A glutamate on a helix of a bacterial thioesterase stands out in the site considered here. Around it lie further acidic residues, a few polar side chains and a hydrophobic patch, and facing them is a 125-residue nanobody. All structures are predictions, and each effect on binding is computed from the modelled interface rather than measured.

Target sequence: MPKITFELQVYPFDIDFIGHVNNSVYIQWMEIGRTKLLEAIGMPIQEIVQQGFAPVLVETNIVYKTPLYLGECVQVEMWISQLKNVSAIMQFCFYNQQRILAAQGWQKGLFVDKQTLRPRRLGSEERSLFLPYVHSSVDAQGTNLLISAP

Starting nanobody: QVQLVESGGGSVQAGGSLRLSCAASGNTSSIKSMGWFRQGPGKEREGVASIWTINGAAYYTDSVKGRFTISQDNAKNTIYLQMNSLKPEDTAMYFCAGRRILFGRFSDEKDYDYWGRGTQVTVSS

Folding the sequences together gives this model.
């Protein structure tokens, strides 16, 4: 079962004055993951927008476990833990170079019609593009990460 | 300026198999999904199967699930419909279609931009 995986480098502009990656930077990293997912399933954001729709977020949850520091390489894993007719819950794990879980979280997203701003229901055909990325959460120790997300 | 050309139609007895092909040519890079429609005698045209060109994910109408398989060969810009366990009610003119939109329905003809001329499939009892 594929996941979206990628690496990021920590740059000085990611660091707060305490020397840790700023908590808000993880939100930007999550957006990179969502962008890569949409590209992988053939729904790049610019084409979605050209067709009159937009991907939007309604919720974000992040738990910060271990700080990340300047110069580190961050390994990101992303997948879908719940796919409904209207929305999806996307899971994220951020690992440091030693494969220690530095942060984890989830986002709930959906598509809206740009003109009306109302949610766009995903049909069976659209959902079939996402299904390869839908699976159970597992952490670095093999523990099931099925959290009661909304 | 996309052309879709079907082939592989013909006559078979019930229980038999046929494989339809649809070759796409021209400016095909904008096509997001391709599929098959059919129109039987005295019936409205209906969607049969569709496939996402990016990853090959497929969708089928209920009456053909388990019997028909849609597939693609991206190197040849061609899709196929393998039709097994054919029944007389599968008798129809089969049309290849392509669409550019992401948020359409495989069964809605107005969502498709390109159409082939059709190939006849006849299943005798």
């Amino acid at each position: 079962m594929p996941k979206i995986t990628f690496e990021l480098q920590v740059y000085p502009f990611d660091i707060d004055f305490i020397g840790h990656v700023n908590n808000s930077v993880y939100i930007q990293w999550m957006e990179i993951g969502r962008t890569k997912l949409l590209e992988a399933i053939g729904m790049p954001i610019q084409e979605i927008v050209q067709q009159g729709f937009a991907p939007v977020l309604v919720e974000t949850n992040i738990v910060y476990k271990t700080p990340l520091y300047l110069g580190e390489c961050v390994q990101v894993e992303m997948w879908i833990s719940q796919l409904k007719n209207v929305s999806a819950i996307m899971q994220f794990c951020f690992y440091n170079q030693q494969r220690i879980l530095a942060a984890q979280g989830w986002q709930k997203g959906l598509f809206v019609d740009k003109q009306t701003l109302r949610p766009r229901r995903l049909g069976s055909e659209e959902r079939s593009l996402f299904l390869p990325y839908v699976h159970s959460s597992v952490d670095a120790q093999g523990t099931n990460l099925l959290i009661s997300a909304p | 300026q996309v052309q879709l050309v079907e082939s592989g139609g013909g006559s078979v007895q019930a229980g038999g198999s046929l494989r339809l092909s649809c070759a796409a040519s021209g400016n095909t890079s904008s096509i997001k999904s391709m599929g098959w429609f059919r129109q039987g005698p005295g019936k409205e045209r209906e969607g049969v199967a569709s496939i996402w060109t990016i990853n090959g994910a497929a969708y089928y109408t209920d009456s053909v699930k388990g019997r028909f398989t849609i597939s693609q060969d991206n190197a040849k810009n061609t899709i196929y419909l393998q039709m097994n366990s054919l029944k007389p009610e599968d008798t129809a003119m089969y049309f290849c279609a392509g669409r550019r939109i992401l948020f359409g329905r495989f069964s809605d003809e107005k969502d498709y931009d390109y159409w082939g001329r059709g190939t006849q499939v006849t299943v005798s009892s």

Numbering is sequential along each chain and follows no antibody scheme. In the starting model that glutamate, target E125, forms a salt bridge with binder R99, accepts a hydrogen bond from binder S50 and lies against the binder's W52, Y59 and F106. Binder K32 pairs with target E47, while L102 and F103 of the nanobody's CDR3 loop cover the area around target M43. This design is the first lead, and each mutant is built on and compared with the current lead.

## Mutant L102D

L102D, in CDR3, ranks lower than the starting design. The leucine rests against target M43 and Q51, and its backbone forms a hydrogen bond to Q51. With aspartate, the complex cannot be modelled with confidence, so there are no new contacts to inspect. A carboxylate is probably a poor match for a spot next to methionine and near the acidic target E47. Leucine stays.

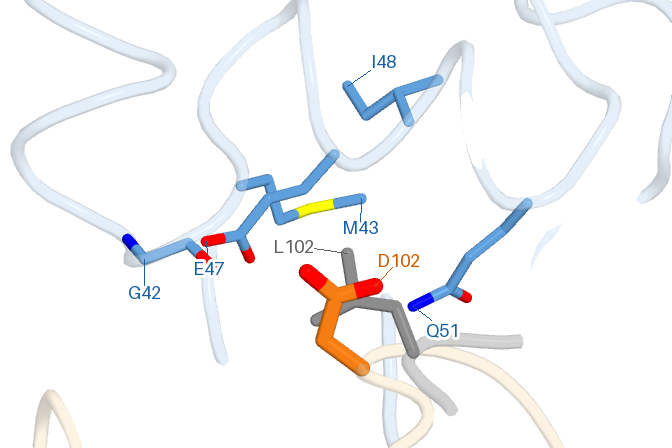
L102D laid onto the earlier design's pose near target M43, E47, I48 and Q51, with the old side chain in gray, the new one in orange and target residues in blue. Here and below, any dashes link polar atoms that lie close in one sampled model; the discussion ignores those that don't recur across predictions.

## Mutant S33K

The predicted effect of S33K, in CDR1, is positive. The serine has no stable contact with the target, whereas the longer, positively charged lysine reaches target E125 and forms a salt bridge, the likely source of the gain. Nearby contacts shift too: binder K32 gains a hydrogen bond to the backbone of target G42, binder I101 meets target Q51, and the backbone of binder G104 bonds to target E126. Among the losses is the hydrogen bond from binder S50 to E125. This mutant becomes the current lead.

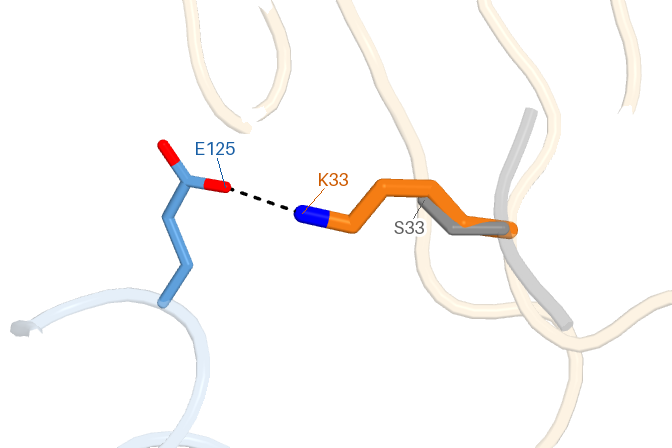
S33K with target E125.

## Mutant G104A

G104A, in CDR3, leaves the ranking essentially unchanged. The alanine keeps the glycine's backbone hydrogen bond to target E126 and adds one to target R120. Elsewhere, binder F103 gains a backbone bond to target Q51, while binder F106 loses its own to target E125, and several packing contacts are exchanged. The methyl group seems to fit, with gains and losses roughly cancelling. The lead keeps glycine.

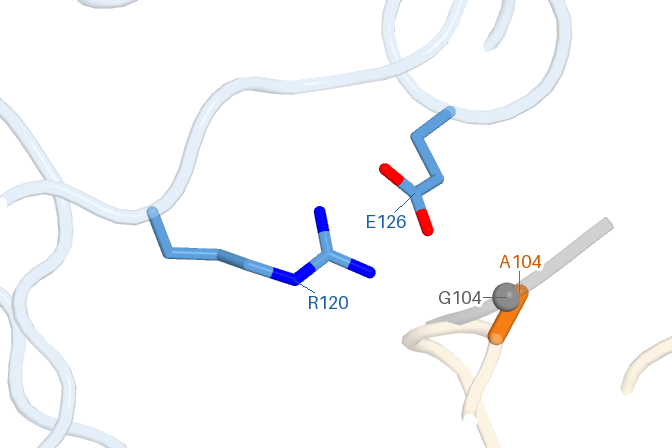
G104A with target R120 and E126.

## Mutant N55V/F103P

N55V/F103P ranks far lower than the current lead. In the lead, N55 of CDR2 hydrogen-bonds to the backbone of target S128, and the ring of binder F103 sits among target M43, F53, R120, L122 and E126. The mutant yields no reliable binding mode. Valine cannot make the asparagine's side-chain bond, and proline both removes the aromatic ring and constrains the loop backbone. Either replacement could be responsible, and neither is kept.

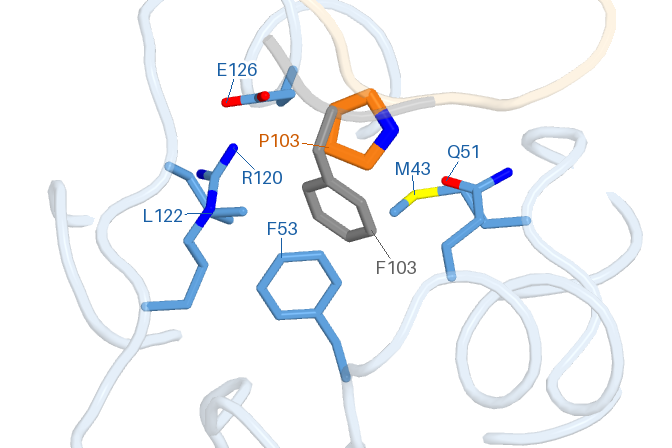
F103P laid onto the earlier design's pose, with target M43, Q51, F53, R120, L122 and E126.

## Mutant L102I

With L102I, the design ranks higher. Like leucine, isoleucine lies against target M43 and makes the backbone hydrogen bond to target Q51, although in this model it no longer packs against Q51. The contacts do not explain the improvement. Taken with the aspartate result, it suggests that this CDR3 position suits a hydrophobic side chain. The current lead now carries S33K/L102I.

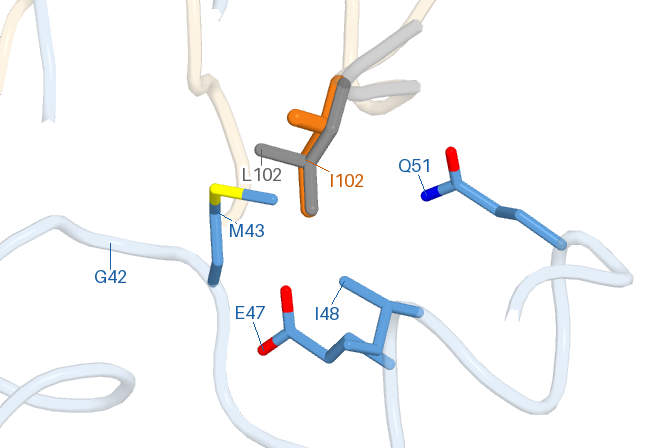
L102I with target G42, M43, E47, I48 and Q51.

## Mutant R105D

R105D, a charge reversal in CDR3, has a negative predicted effect. The arginine only grazes target E125, but the aspartate places a second negative charge close to it. Repulsion is the probable cause, and a salt bridge regained between binder R99 and E125 does not make up the difference. Binder Y59 also loses its packing against target S128. The replacement is dropped.

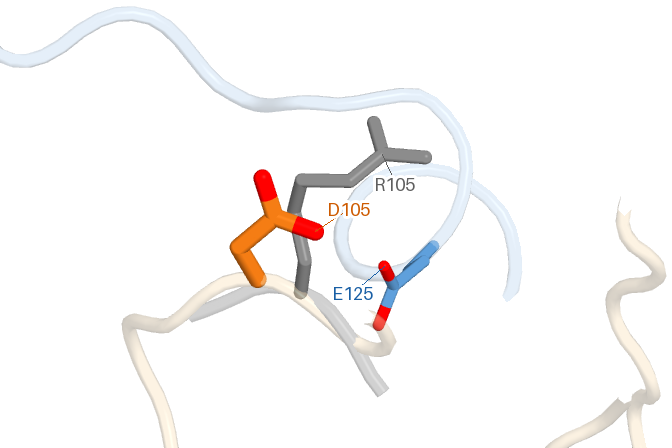
R105D with target E125.

## Mutant I54L/F106Y

The predicted effect of I54L/F106Y is strongly negative. In CDR2, leucine touches target I41 just as isoleucine does. In CDR3, tyrosine retains both the packing and the backbone hydrogen bond that phenylalanine makes with target E125. These unchanged contacts offer no explanation for so large a fall, and the altered branching at position 54 cannot be separated from the added hydroxyl at 106. The lead is unchanged.

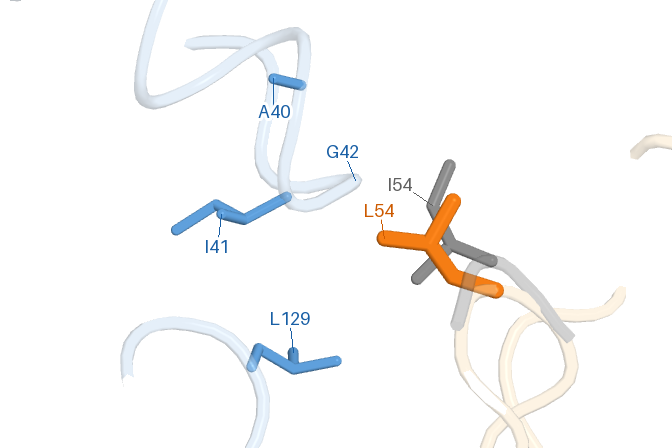
I54L with target A40, I41, G42 and L129.

## Mutant W52R

W52R, in CDR2, ranks much lower. The tryptophan lies across target E125 and L129 and forms hydrogen bonds to target S128 and the backbone of E125. With arginine, the nanobody has no dependable placement on the target. A positive charge might seem suited to this acidic helix, but a flexible arginine presumably cannot stand in for a broad, rigid ring that packs and hydrogen-bonds at once. Tryptophan is retained.

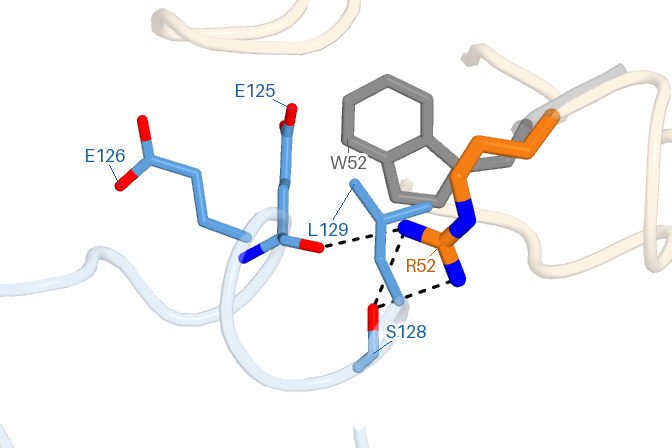
W52R with target E125, E126, S128 and L129.

## Mutant K33A/I101R/R105S

The triple mutant K33A/I101R/R105S ranks lower than the current lead. Alanine at binder position 33 gives up the salt bridge to target E125. Arginine at 101 only brushes target Q51, against which the isoleucine packs, and serine at 105 remains as marginal to E125 as the arginine it replaces. The lost salt bridge is a plausible contributor, given the S33K result, but its share is not isolated here. None of the three is carried forward.

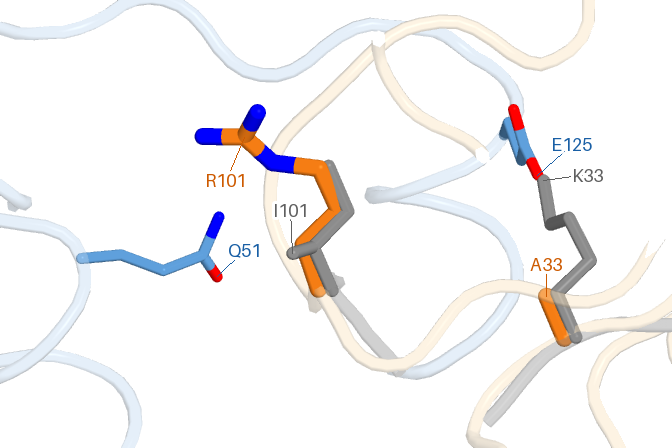
I101R and K33A with target Q51 and E125.

## Mutant I54V/Y59E

I54V/Y59E, a pair of CDR2 replacements, has a positive predicted effect. Valine preserves the contact with target I41. The tyrosine packs against target S124, E125 and S128, with hydrogen bonds to S128 and the S124 backbone, whereas the new glutamate keeps only the packing against E125. Lost hydrogen bonds and an acid beside an acid would ordinarily count against a design, so the contacts leave this gain unexplained. Both replacements enter the current lead, and neither can be credited alone.

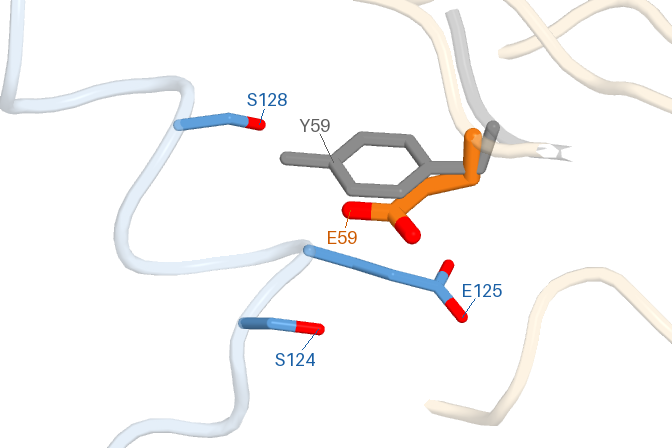
Y59E with target S124, E125 and S128.

## Mutant F106W/S107K

F106W/S107K, in CDR3, ranks about level with the current lead. Tryptophan reproduces the phenylalanine's packing and backbone hydrogen bond at target E125, and binder position 107 makes no lasting contact as either serine or lysine. Other contacts appear, including a salt bridge from binder R99 to E125 and a backbone bond from binder R100 to target Q51, without a net benefit. The larger ring appears to be tolerated, but the pair is not adopted.

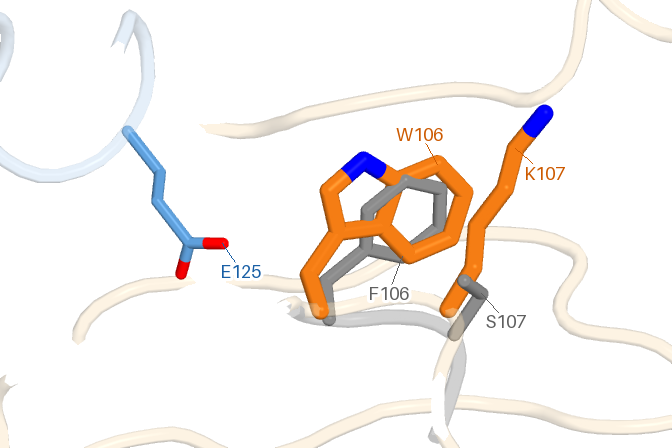
F106W and S107K with target E125.

## Mutant R105K/F106W/D111N

R105K/F106W/D111N, all in CDR3, ranks higher. Lysine keeps a positive charge at the fringe of target E125, tryptophan again preserves the contacts of phenylalanine, and binder position 111 has no steady contact before or after. The salt bridge from binder R99 to E125 returns, but it does so in the preceding mutant too, without a gain. The difference may therefore involve R105K or D111N, the latter removing a negative charge from a binder that faces an acidic site. All three replacements join the current lead.

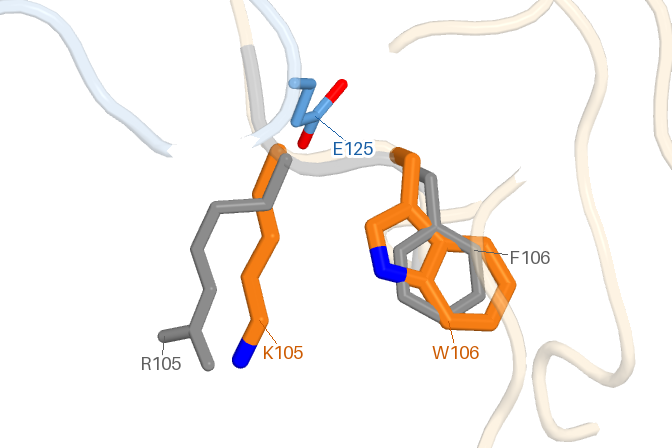
F106W and R105K with target E125.

## Mutant K33T/N55S/W106Y

For K33T/N55S/W106Y, the predicted effect is large and negative. It alters a contact residue in each binder loop: K33 pairs with target E125, N55 bonds to the backbone of target S128, and W106 lies against E125. The mutant's model is too uncertain to show which contacts survive. Loss of K33, loss of N55 and tyrosine at 106 have each appeared in a lower-ranking mutant already, though always with other replacements, so the cause remains unresolved. The lead stands.

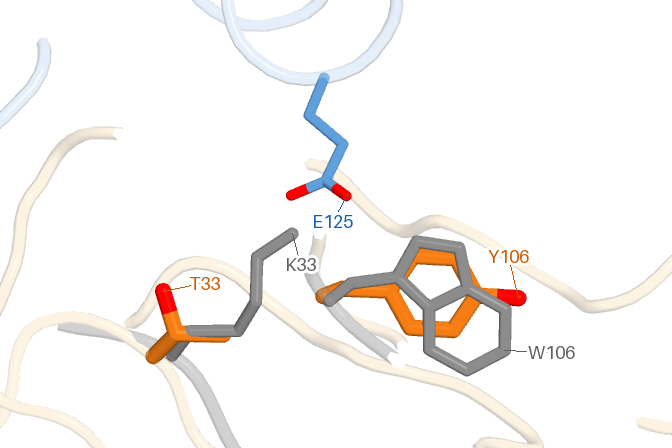
W106Y and K33T with target E125.

## Mutant W106K

W106K ranks far lower. The tryptophan's packing and backbone hydrogen bond at target E125 both disappear, and the lysine finds no stable partner despite its complementary charge. Binder N55 also loses its bond to target S128, and binder F103 trades its contacts with target Q51 for packing against target F111 and R120. As at binder position 52, ring surface appears to matter more than charge. The lead keeps tryptophan.

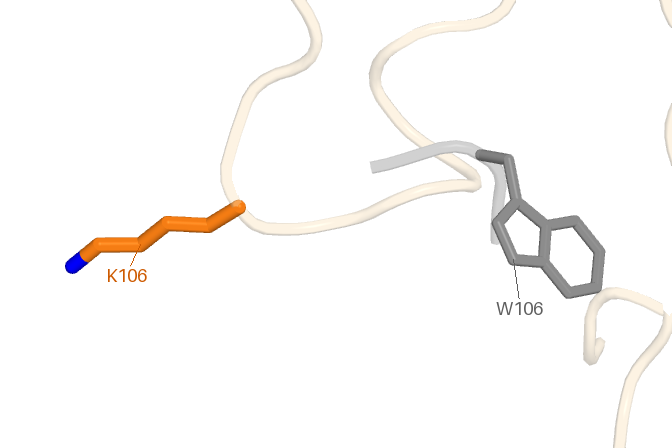
W106K with the old binder laid onto the new pose, where no target residue is close enough to be drawn.

## Mutant F103M

F103M has a strongly negative predicted effect. The phenylalanine sits among target M43, I48, Q51, F53 and E126, with a backbone hydrogen bond to Q51. Methionine keeps F53 and E126 and reaches target F111 and R120, but loses M43, I48 and Q51. The salt bridges from binder K33 and R99 to target E125 are lost as well, although binder G104 gains a backbone bond to E126. The ring may thus help to seat the whole nanobody in a way that a flexible hydrophobic chain cannot. Phenylalanine stays.

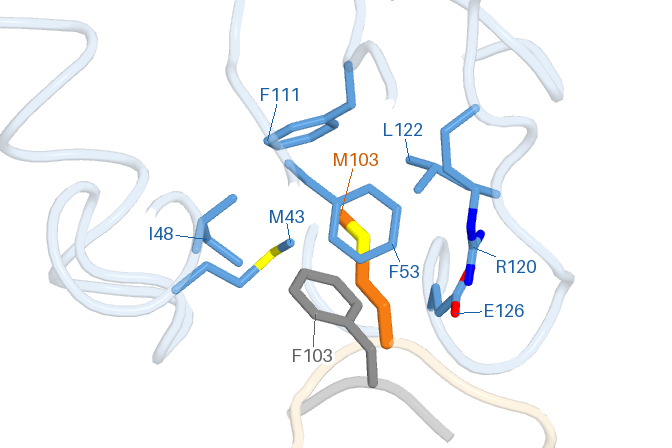
F103M with target M43, I48, F53, F111, R120, L122 and E126.

## The resulting design

The best design overall carries S33K/I54V/Y59E/L102I/R105K/F106W/D111N. It ranks far higher than the starting nanobody, and its interface is predicted with confidence.

Final sequence: QVQLVESGGGSVQAGGSLRLSCAASGNTSSIKKMGWFRQGPGKEREGVASIWTVNGAAEYTDSVKGRFTISQDNAKNTIYLQMNSLKPEDTAMYFCAGRRIIFGKWSDEKNYDYWGRGTQVTVSS

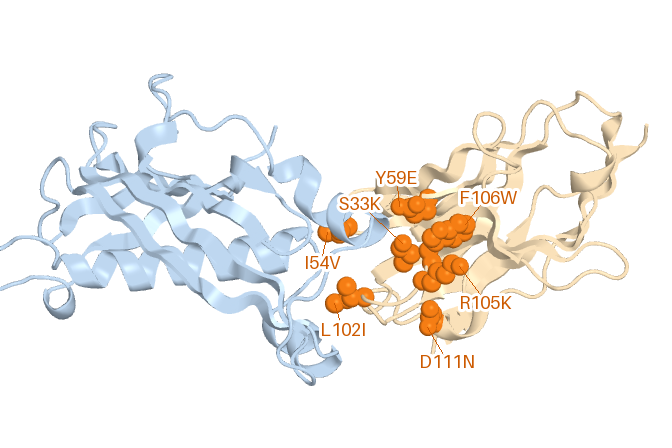
The whole final complex, with the target in pale blue, the binder in pale orange and the side chains that differ from the start as orange spheres.

The predictions favor a binder that meets target E125 with both positive charge and aromatic surface, each in its own place: K33 and R99 for salt bridges, and W52 and a phenylalanine or tryptophan at 106 for packing. At the patch around target M43, I48 and F53, they favor phenylalanine at binder position 103 and an aliphatic residue at 102, preferably isoleucine, with both backbones bonded to target Q51. Binder K32 paired with target E47, binder N55 bonded to target S128 and binder V54 against target I41 complete the modelled interface. The binder's V54, E59, K105, W106 and N111 are supported as improvements only in combination.

The predictions disfavor aspartate at binder positions 102 and 105, a basic side chain in place of the ring at 52 or 106, and methionine at 103. With less certainty, since these occur only alongside other replacements, they also disfavor proline at 103, tyrosine at 106, leucine at 54 and the loss of N55.